Side-chain choices in a minibinder against a PH domain-containing protein

The target, a PH domain-containing protein or one domain of it: MKRVVAKFFVTAEGAEPVKEWLKSLDKADRHRVGADIATVEFGWPVGMPTCRPIRDGVREVRSSIKDGNVEARTYFGIDDGIMLLLHGEEGKDGQQEAIKLAVKRWKEHLERSKRLRKFEKRTKK

The starting binder, 77 residues long: DELFDALFENEEDYKNFGELLKEITLKNLEAAAKASEEKKEKYASLIEQVKSYDLPPKEFVEFLAKIFDKAFDIALQ

Modelled complex:
């Protein structure tokens, strides 16, 4: 059914910033952002009009919210069938800082995943 | 489903989400049909299925997920 499965990035402190952001939105906006994320889940990896590459393996899906007056941006990476949601925000000035944060979180995920795979290999018989 | 758990509190939420997905699905299918004369009729068949859908909201979301999968199979042919 889904080609990739969306998961929320978890910080070292145990927070889920994208999940918290989604819940902070009015229901109409939350559902719109969710629907755009879901089209990536269903349609990966064939290019969909809502998904754009950024850099360092981070990608962006955009949503029109607040009756079309604001563009929300959700940043994610794809790792072994997982669409990891890294950062989300209403699109204003300062997209460079949002991209830096998403890339940082993505690299943290990749390092955690790399260490976990090495541990699992060494503990298997 | 982690995403859906974050989005939905009730069946009305599923209905609203399904309507948004339907809108996106139709736009994608119409664009794909316009872009490929060779595959146009295959995409038109899917468009008709989406437009004629008449099932409960929760099943509609699952139905649209299958339509996306079929559309990608057509695109890869």
């Amino acid at each position: 059914m889904k080609r990739v499965v969306a998961k929320f990035f978890v910080t070292a402190e145990g927070a889920e910033p994208v999940k918290e952001w989604l819940k902070s939105l009015d229901k109409a906006d939350r559902h719109r952002v969710g629907a755009d994320i879901a089209t990536v889940e269903f349609g990966w990896p064939v290019g969909m009009p809502t998904c754009r590459p950024i850099r360092d393996g981070v990608r962006e899906v955009r949503s029109s919210i607040k009756d079309g007056n604001v563009e929300a941006r959700t940043y994610f990476g794809i790792d072994d069938g997982i669409m990891l949601l890294l950062h989300g925000e209403e699109g204003k000035d300062g997209q460079q800082e949002a991209i830096k944060l998403a890339v940082k979180r993505w690299k943290e995920h990749l390092e955690r995943s790399k260490r976990l795979r090495k541990f699992e290999k060494r503990t298997k018989k | 489903d982690e995403l859906f758990d974050a989005l939905f509190e009730n069946e009305e939420d599923y209905k609203n989400f399904g309507e948004l997905l339907k809108e996106i699905t139709l736009k994608n299918l119409e664009a794909a049909a316009k872009a490929s004369e060779e595959k146009k009729e295959k995409y038109a068949s899917l468009i008709e299925q989406v437009k004629s859908y008449d099932l409960p909201p929760k099943e509609f979301v699952e139905f649209l997920a299958k339509i996306f999968d079929k559309a990608f199979d057509i695109a890869l042919q």

The site centres on a helical stretch of the target, running from the basic K27, R30 and R32, past the small G34, A35 and A38, to F42. Beside it lie the target's first few residues, including K2, R3 and a strand carrying A6, K7 and F8. The binder meets this surface mainly with helices 1, 2 and 4.

All structures and binding outcomes here are computer predictions, not measurements. Each candidate is made from the best design so far and compared with it.

What does F68→I do in the binder's helix 4?

Prediction: Computed binding stays about level. The phenylalanine lies against target T39, F42 and M48, while the smaller isoleucine reaches only F42, and binder L21 loses its own contact with that residue. The ring's extra reach appears dispensable here. The starting design remains the best so far.

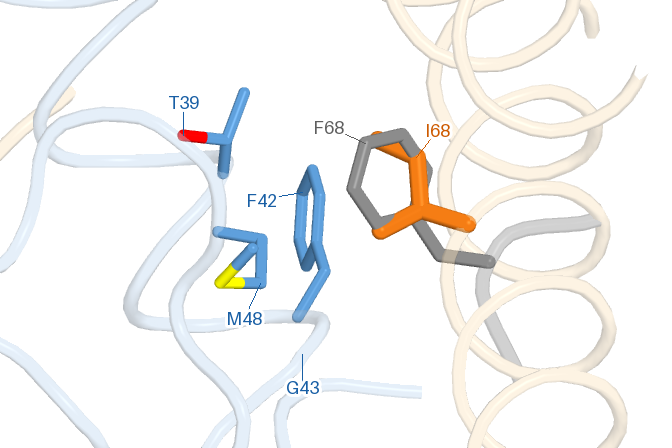
F68→I near target T39, F42, G43 and M48, with the old side chain in gray, the new one in orange and target residues in blue. Here and below, any dashes link polar atoms that lie close in one sampled model; the text follows the consensus of the predictions, so the two can differ.

How does D1→S fare at the binder's N terminus?

Prediction: Predicted affinity is essentially unchanged. Aspartate forms a salt bridge with target K2 but also sits near the negative E41. Serine has no lasting target contact, so the loss of an attraction may be offset by the loss of a repulsion. D1 stays.

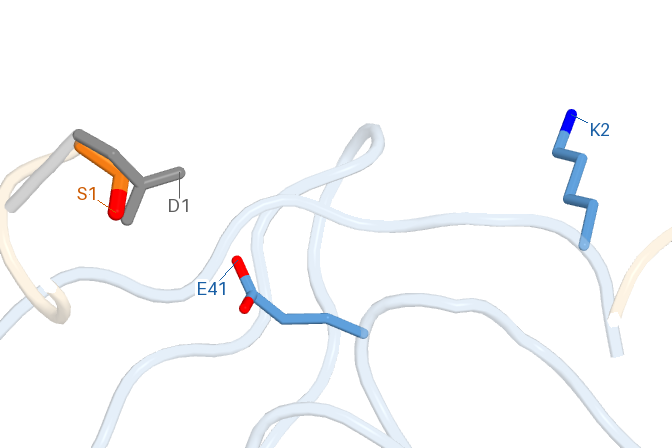
D1→S beside target K2 and E41.

What follows from F72→R in helix 4?

Prediction: Computed binding goes up. Phenylalanine rests against target R3 and V46. Arginine still lies along R3, despite their shared charge, and also meets G43 and hydrogen bonds to the target backbone at F42 and G43. Backbone carbonyls at the end of a helix are good partners for arginine, which may explain the gain. Binder F4 also comes against target K2. R72 is carried forward.

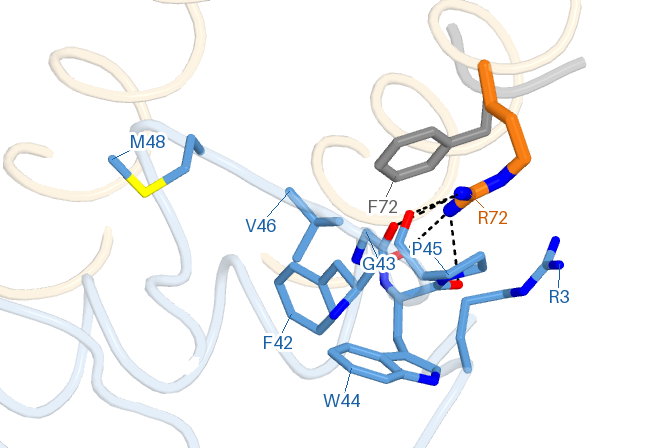
F72→R among target R3, F42, G43 and V46.

What about reversing that charge with R72→E?

Prediction: Predicted affinity falls. Glutamate makes a salt bridge with target R3 and touches V46, but it cannot donate the hydrogen bonds that arginine gave to the target backbone. Binder F4 also leaves target K2. At this position, satisfying the backbone seems to count for more than pairing charges, and R72 is retained.

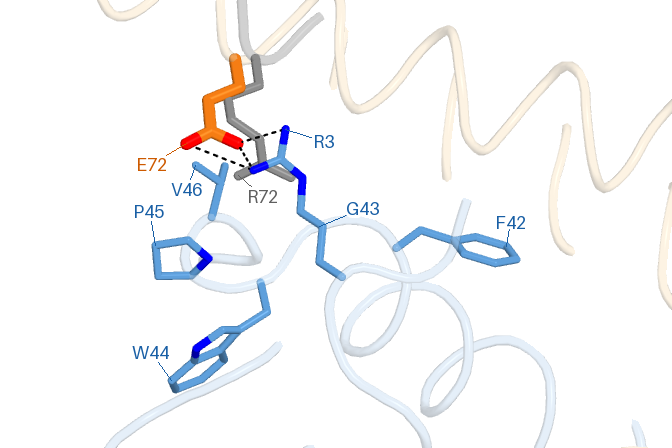
R72→E with target R3, F42, G43 and V46.

How does the design respond to L20→I in helix 2?

Prediction: Predicted binding is greatly improved. Leucine sits against target H31 and R32, and isoleucine keeps both while adding A35, although binder F8 loses touch with target H31. The two side chains are the same size, so shape is the likely cause: branching nearer the backbone may fit the target helix more snugly. I20 joins R72 in the best design so far.

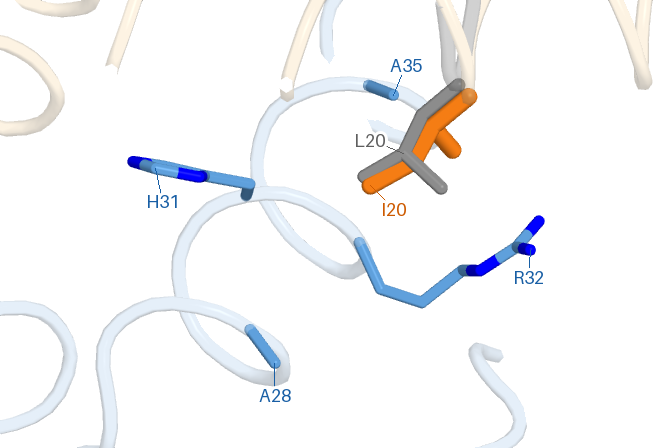
L20→I against target A28, H31, R32 and A35.

What happens one turn along helix 2, with E23→W?

Prediction: Computed binding goes down sharply. Glutamate pairs with target R32 in a salt bridge, whereas tryptophan only grazes it. Other contacts shift too, with binder F17 leaving target A38 and binder I24 leaving target T39. A bulky neutral ring is apparently a poor substitute for the charge pair. E23 stays.

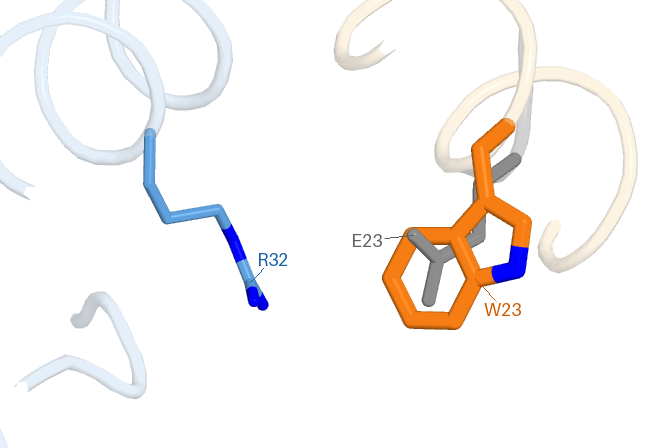
E23→W next to target R32.

What do D1→N and E2→L do together at the start of the binder?

Prediction: Predicted affinity falls a long way. Asparagine gives up the salt bridge to target K2. Leucine still touches target K7 but loses the glutamate's contact with target F8, including a hydrogen bond to its backbone. The mutations cannot be separated here, though the earlier tolerance of D1→S makes position 2 the likelier cause. Neither is kept.

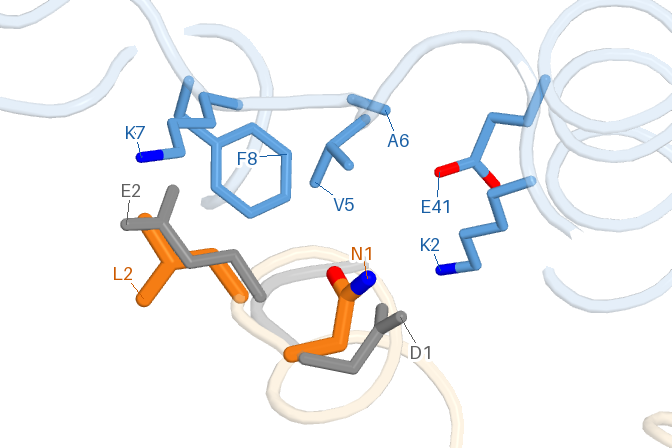
D1→N and E2→L near target K2, K7, F8 and E41.

What is the effect of A6→G in the binder's helix 1?

Prediction: Predicted binding is much reduced. The alanine methyl rests on target F8, while glycine merely brushes target K27. Contacts rearrange along the helix, and binder E2 loses its hydrogen bond to the target strand. Glycine removes a small nonpolar contact and tends to loosen helices, and either could contribute. Alanine is retained.

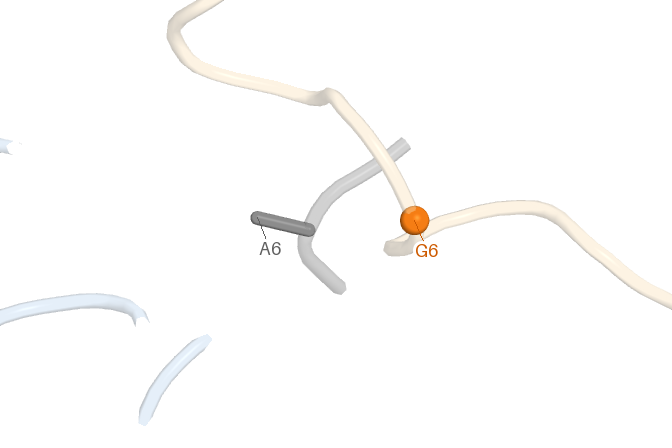
A6→G with the old binder overlaid on the new pose and no target residue near enough to draw.

How does D13→E fare in helix 2?

Prediction: Computed binding goes down. The longer glutamate keeps the salt bridge with target K27, adds another with R30 and hydrogen bonds to H31. Meanwhile, binder E9 loses its bridge to target K27, and the backbone hydrogen bond between binder L7 and target H31 disappears. The new bonds may come at the expense of a better arrangement nearby. D13 stays.

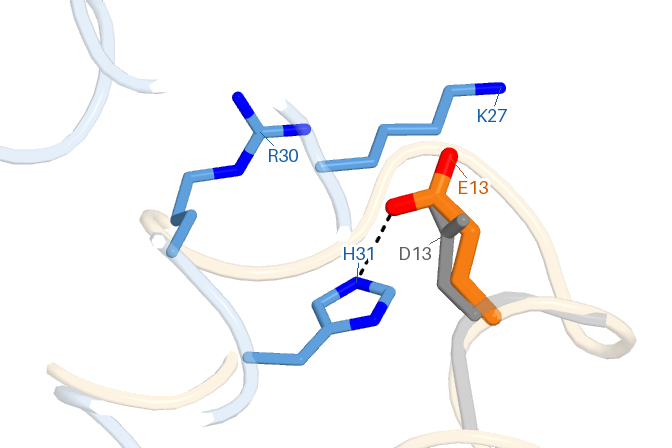
D13→E beside target K27, R30 and H31.

What does K42→Q do in the binder's helix 3?

Prediction: Predicted affinity holds about steady. Neither lysine nor glutamine makes a lasting contact with the target, and the charge at this position seems to matter little. The mutation is not carried forward.

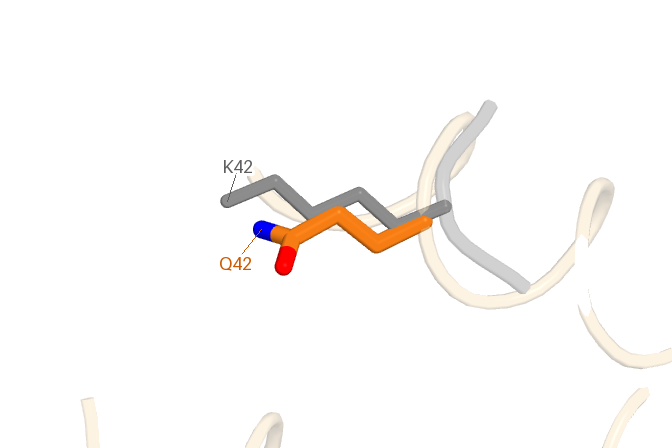
Binder K42→Q, with no target residue close enough to show.

What comes of F4→L in helix 1?

Prediction: There is a large fall in predicted affinity. Phenylalanine leans on target K2, while leucine finds no stable partner, and binder F17 loses contact with target A38. The broad ring may span a gap that leucine cannot, even though both are hydrophobic. F4 is kept.

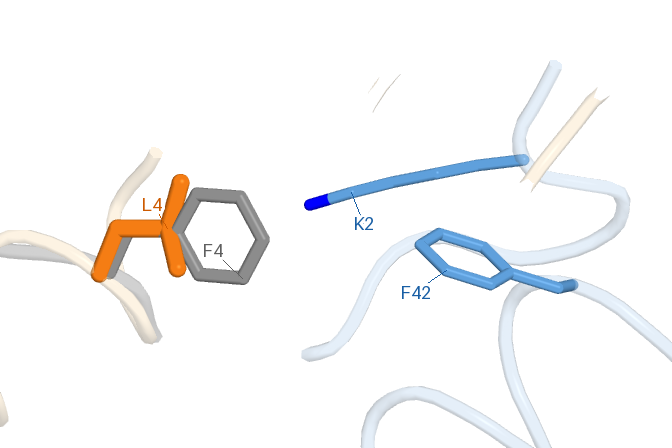
F4→L near target K2 and F42.

What about E9→D, in the loop between the binder's first two helices?

Prediction: Computed binding is about the same. Either acid forms a salt bridge with target K27, suggesting that the loop can accommodate a shorter side chain with the same charge. The best design so far keeps E9.

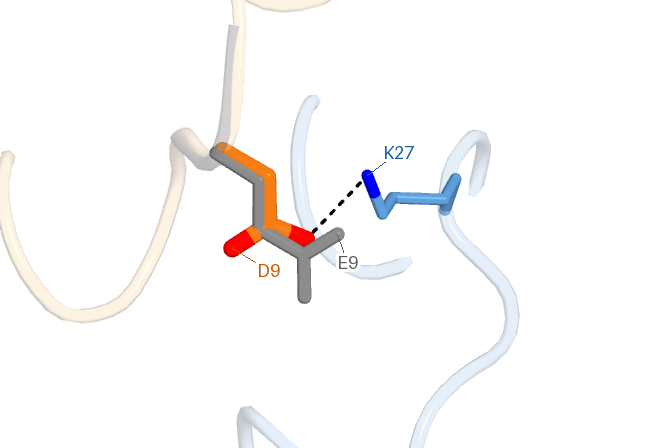
E9→D facing target K27.

How does the design respond to L7→F in helix 1?

Prediction: Predicted binding is strongly reduced. Leucine fits against target R30 and G34, with a backbone hydrogen bond to H31. Phenylalanine additionally reaches target L22, but that bond is gone, and binder D13 and F17 lose their packing against target K27 and A38, respectively. The ring may be too bulky to let its neighbours settle. L7 stays.

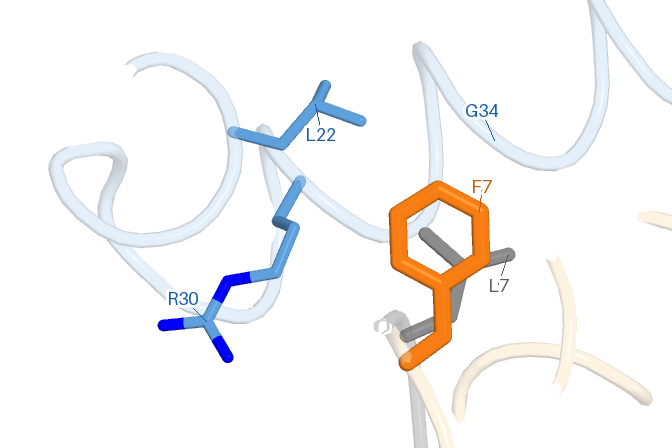
L7→F among target L22, R30 and G34.

What follows from F17→I in helix 2?

Prediction: Computed binding goes down steeply. Phenylalanine covers target G34, A35 and A38, whereas isoleucine meets H31 and A35. Binder L7 also loses its backbone hydrogen bond, and binder E9 its salt bridge. Small target residues leave a shallow surface that a flat ring probably covers better than a short, branched chain. F17 is retained.

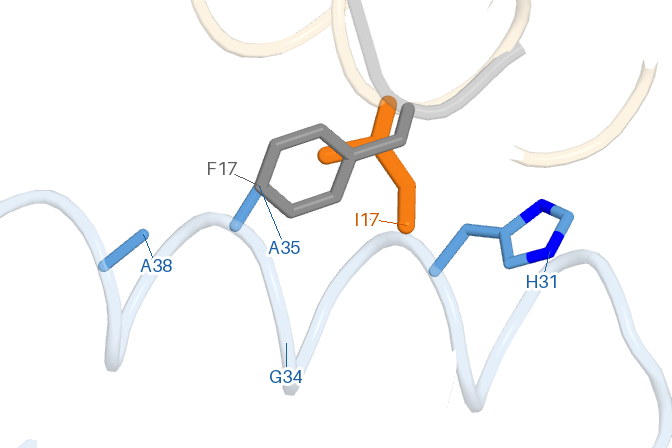
F17→I over target H31, G34, A35 and A38.

What happens when F68→I is combined with D69→I in helix 4?

Prediction: Predicted affinity rises. Position 68 gives up target T39 but keeps F42. At position 69, aspartate only skims target M1, R3 and F42, while isoleucine settles against M1, K2 and F42. Binder F4 also gains contact with target F42, suggesting a better nonpolar cluster around that ring. F68→I alone made little difference in the starting design, which points toward position 69, but the pair may act together. Both are carried forward.

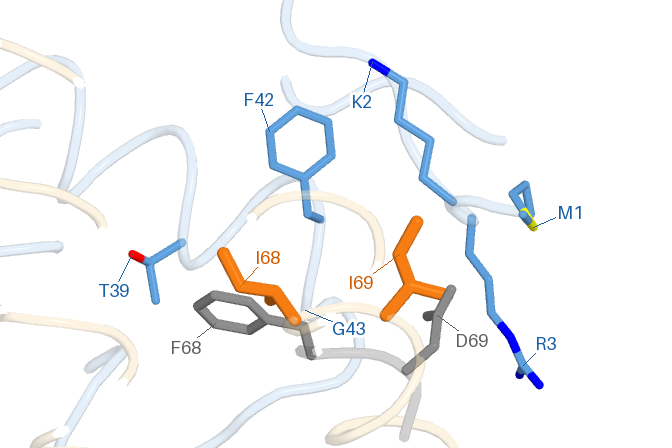
F68→I and D69→I with target M1, K2, R3, T39 and F42.

What does K66→S do in the same helix?

Prediction: Predicted binding is greatly reduced. Neither residue has a steady contact with the target, so direct contacts do not explain the result. Elsewhere, binder F4, I24 and I69 lose touch with target F42, T39 and K2, respectively, which could reflect an indirect change in how the helices sit. K66 stays.

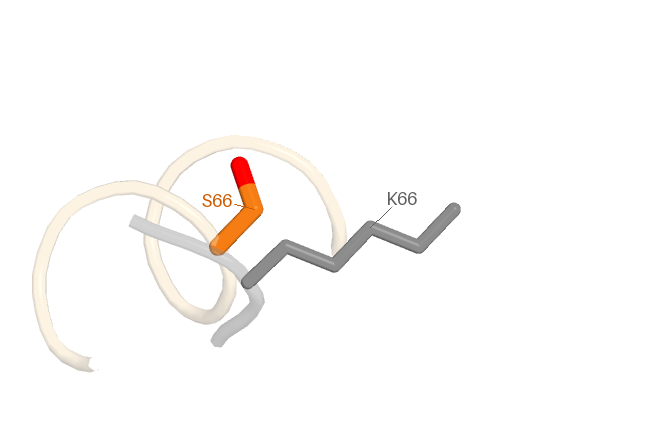
K66→S, with no target residue within drawing range.

How does I69→T fare in helix 4?

Prediction: Computed binding goes down. Threonine hydrogen bonds to the backbone of target F42 but gives up the isoleucine's packing with M1, K2 and F42. Binder F4 also parts from target F42. Since I68 is unchanged, this supports a role for position 69 itself, where a nonpolar side chain seems to suit better than threonine or the earlier aspartate. I69 is kept.

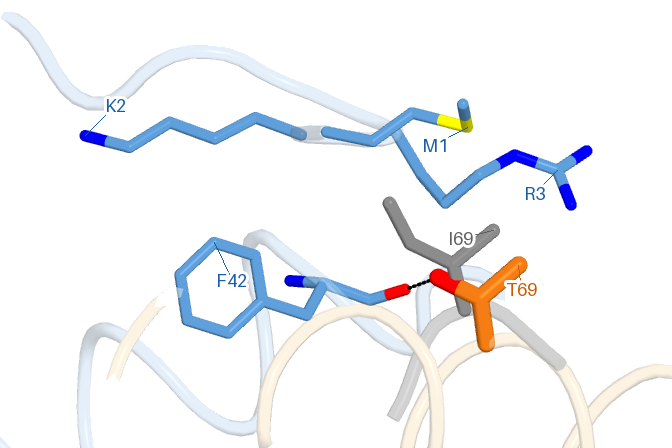
I69→T beside target M1, K2, R3 and F42.

What is the effect of L3→S in helix 1?

Prediction: Predicted affinity falls sharply. Leucine nestles between the target's strand and helix, touching A6, I37 and A38, while serine only brushes target F8. Binder F4 shifts toward target F8, L22 and I37, and binder E2 loses its salt bridge and hydrogen bond to the strand. Leucine probably serves as a hydrophobic anchor that positions helix 1. L3 stays.

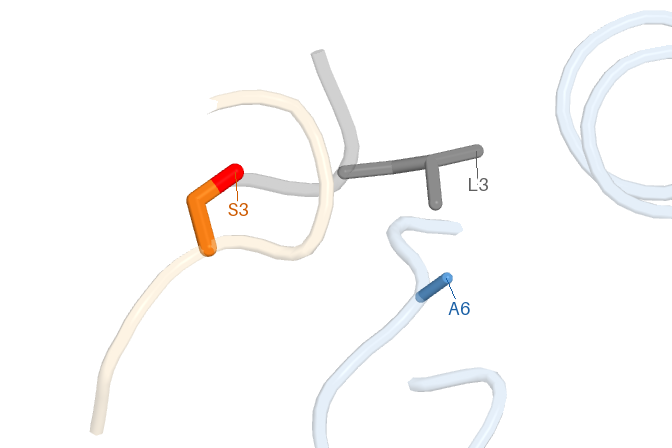
L3→S near target A6, with the old binder overlaid on the new pose.

The best design overall carries L20→I, F68→I, D69→I and F72→R. Its predicted binding is greatly improved over the start, and its interface is modelled with confidence.

Its sequence: DELFDALFENEEDYKNFGEILKEITLKNLEAAAKASEEKKEKYASLIEQVKSYDLPPKEFVEFLAKIIIKARDIALQ

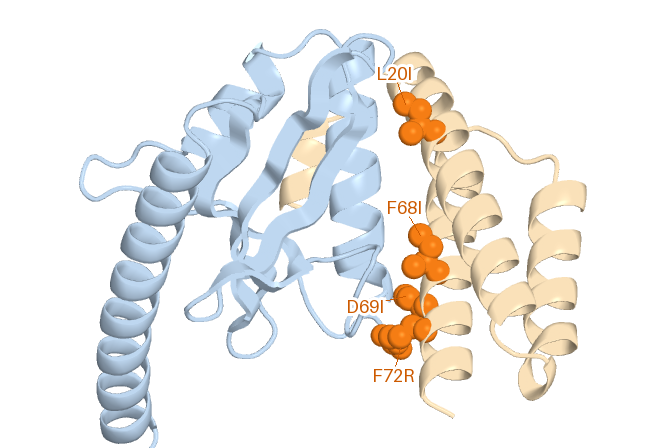
The whole final complex, with the target in pale blue, the binder in pale orange and the side chains from L20→I, F68→I, D69→I and F72→R as orange spheres.

Against this target, the predictions favor a hydrophobic centre with closely matched shapes. On the binder's helix 1, that means leucine at 3 between the target's strand and helix, phenylalanine at 4, alanine at 6 against target F8, and leucine at 7 beside target G34. On helix 2, they favor phenylalanine at 17 over target G34 and A35, and isoleucine at 20 against target H31, R32 and A35. On helix 4, isoleucine at 69 suits the patch around target M1 and F42, while position 68 appears to accept phenylalanine or isoleucine.

Around that centre, the predictions favor specific polar partners: glutamate at 23 for target R32, aspartate at 13 and either acid at 9 for target K27, and probably glutamate at 2 for the target strand. Position 72 does best with arginine, which can donate hydrogen bonds to the target backbone, at M1 in the final model. Binder positions 1 and 42 tolerate the neutral polar replacements tried singly.

The predictions argue against shrinking the side chains at binder positions 3, 4, 6 and 17, putting bulky rings at 7 or 23, making 69 polar, or choosing a glutamate at 13 or 72 just to add a salt bridge. They also favor keeping lysine at 66, even though it has no steady contact with the target.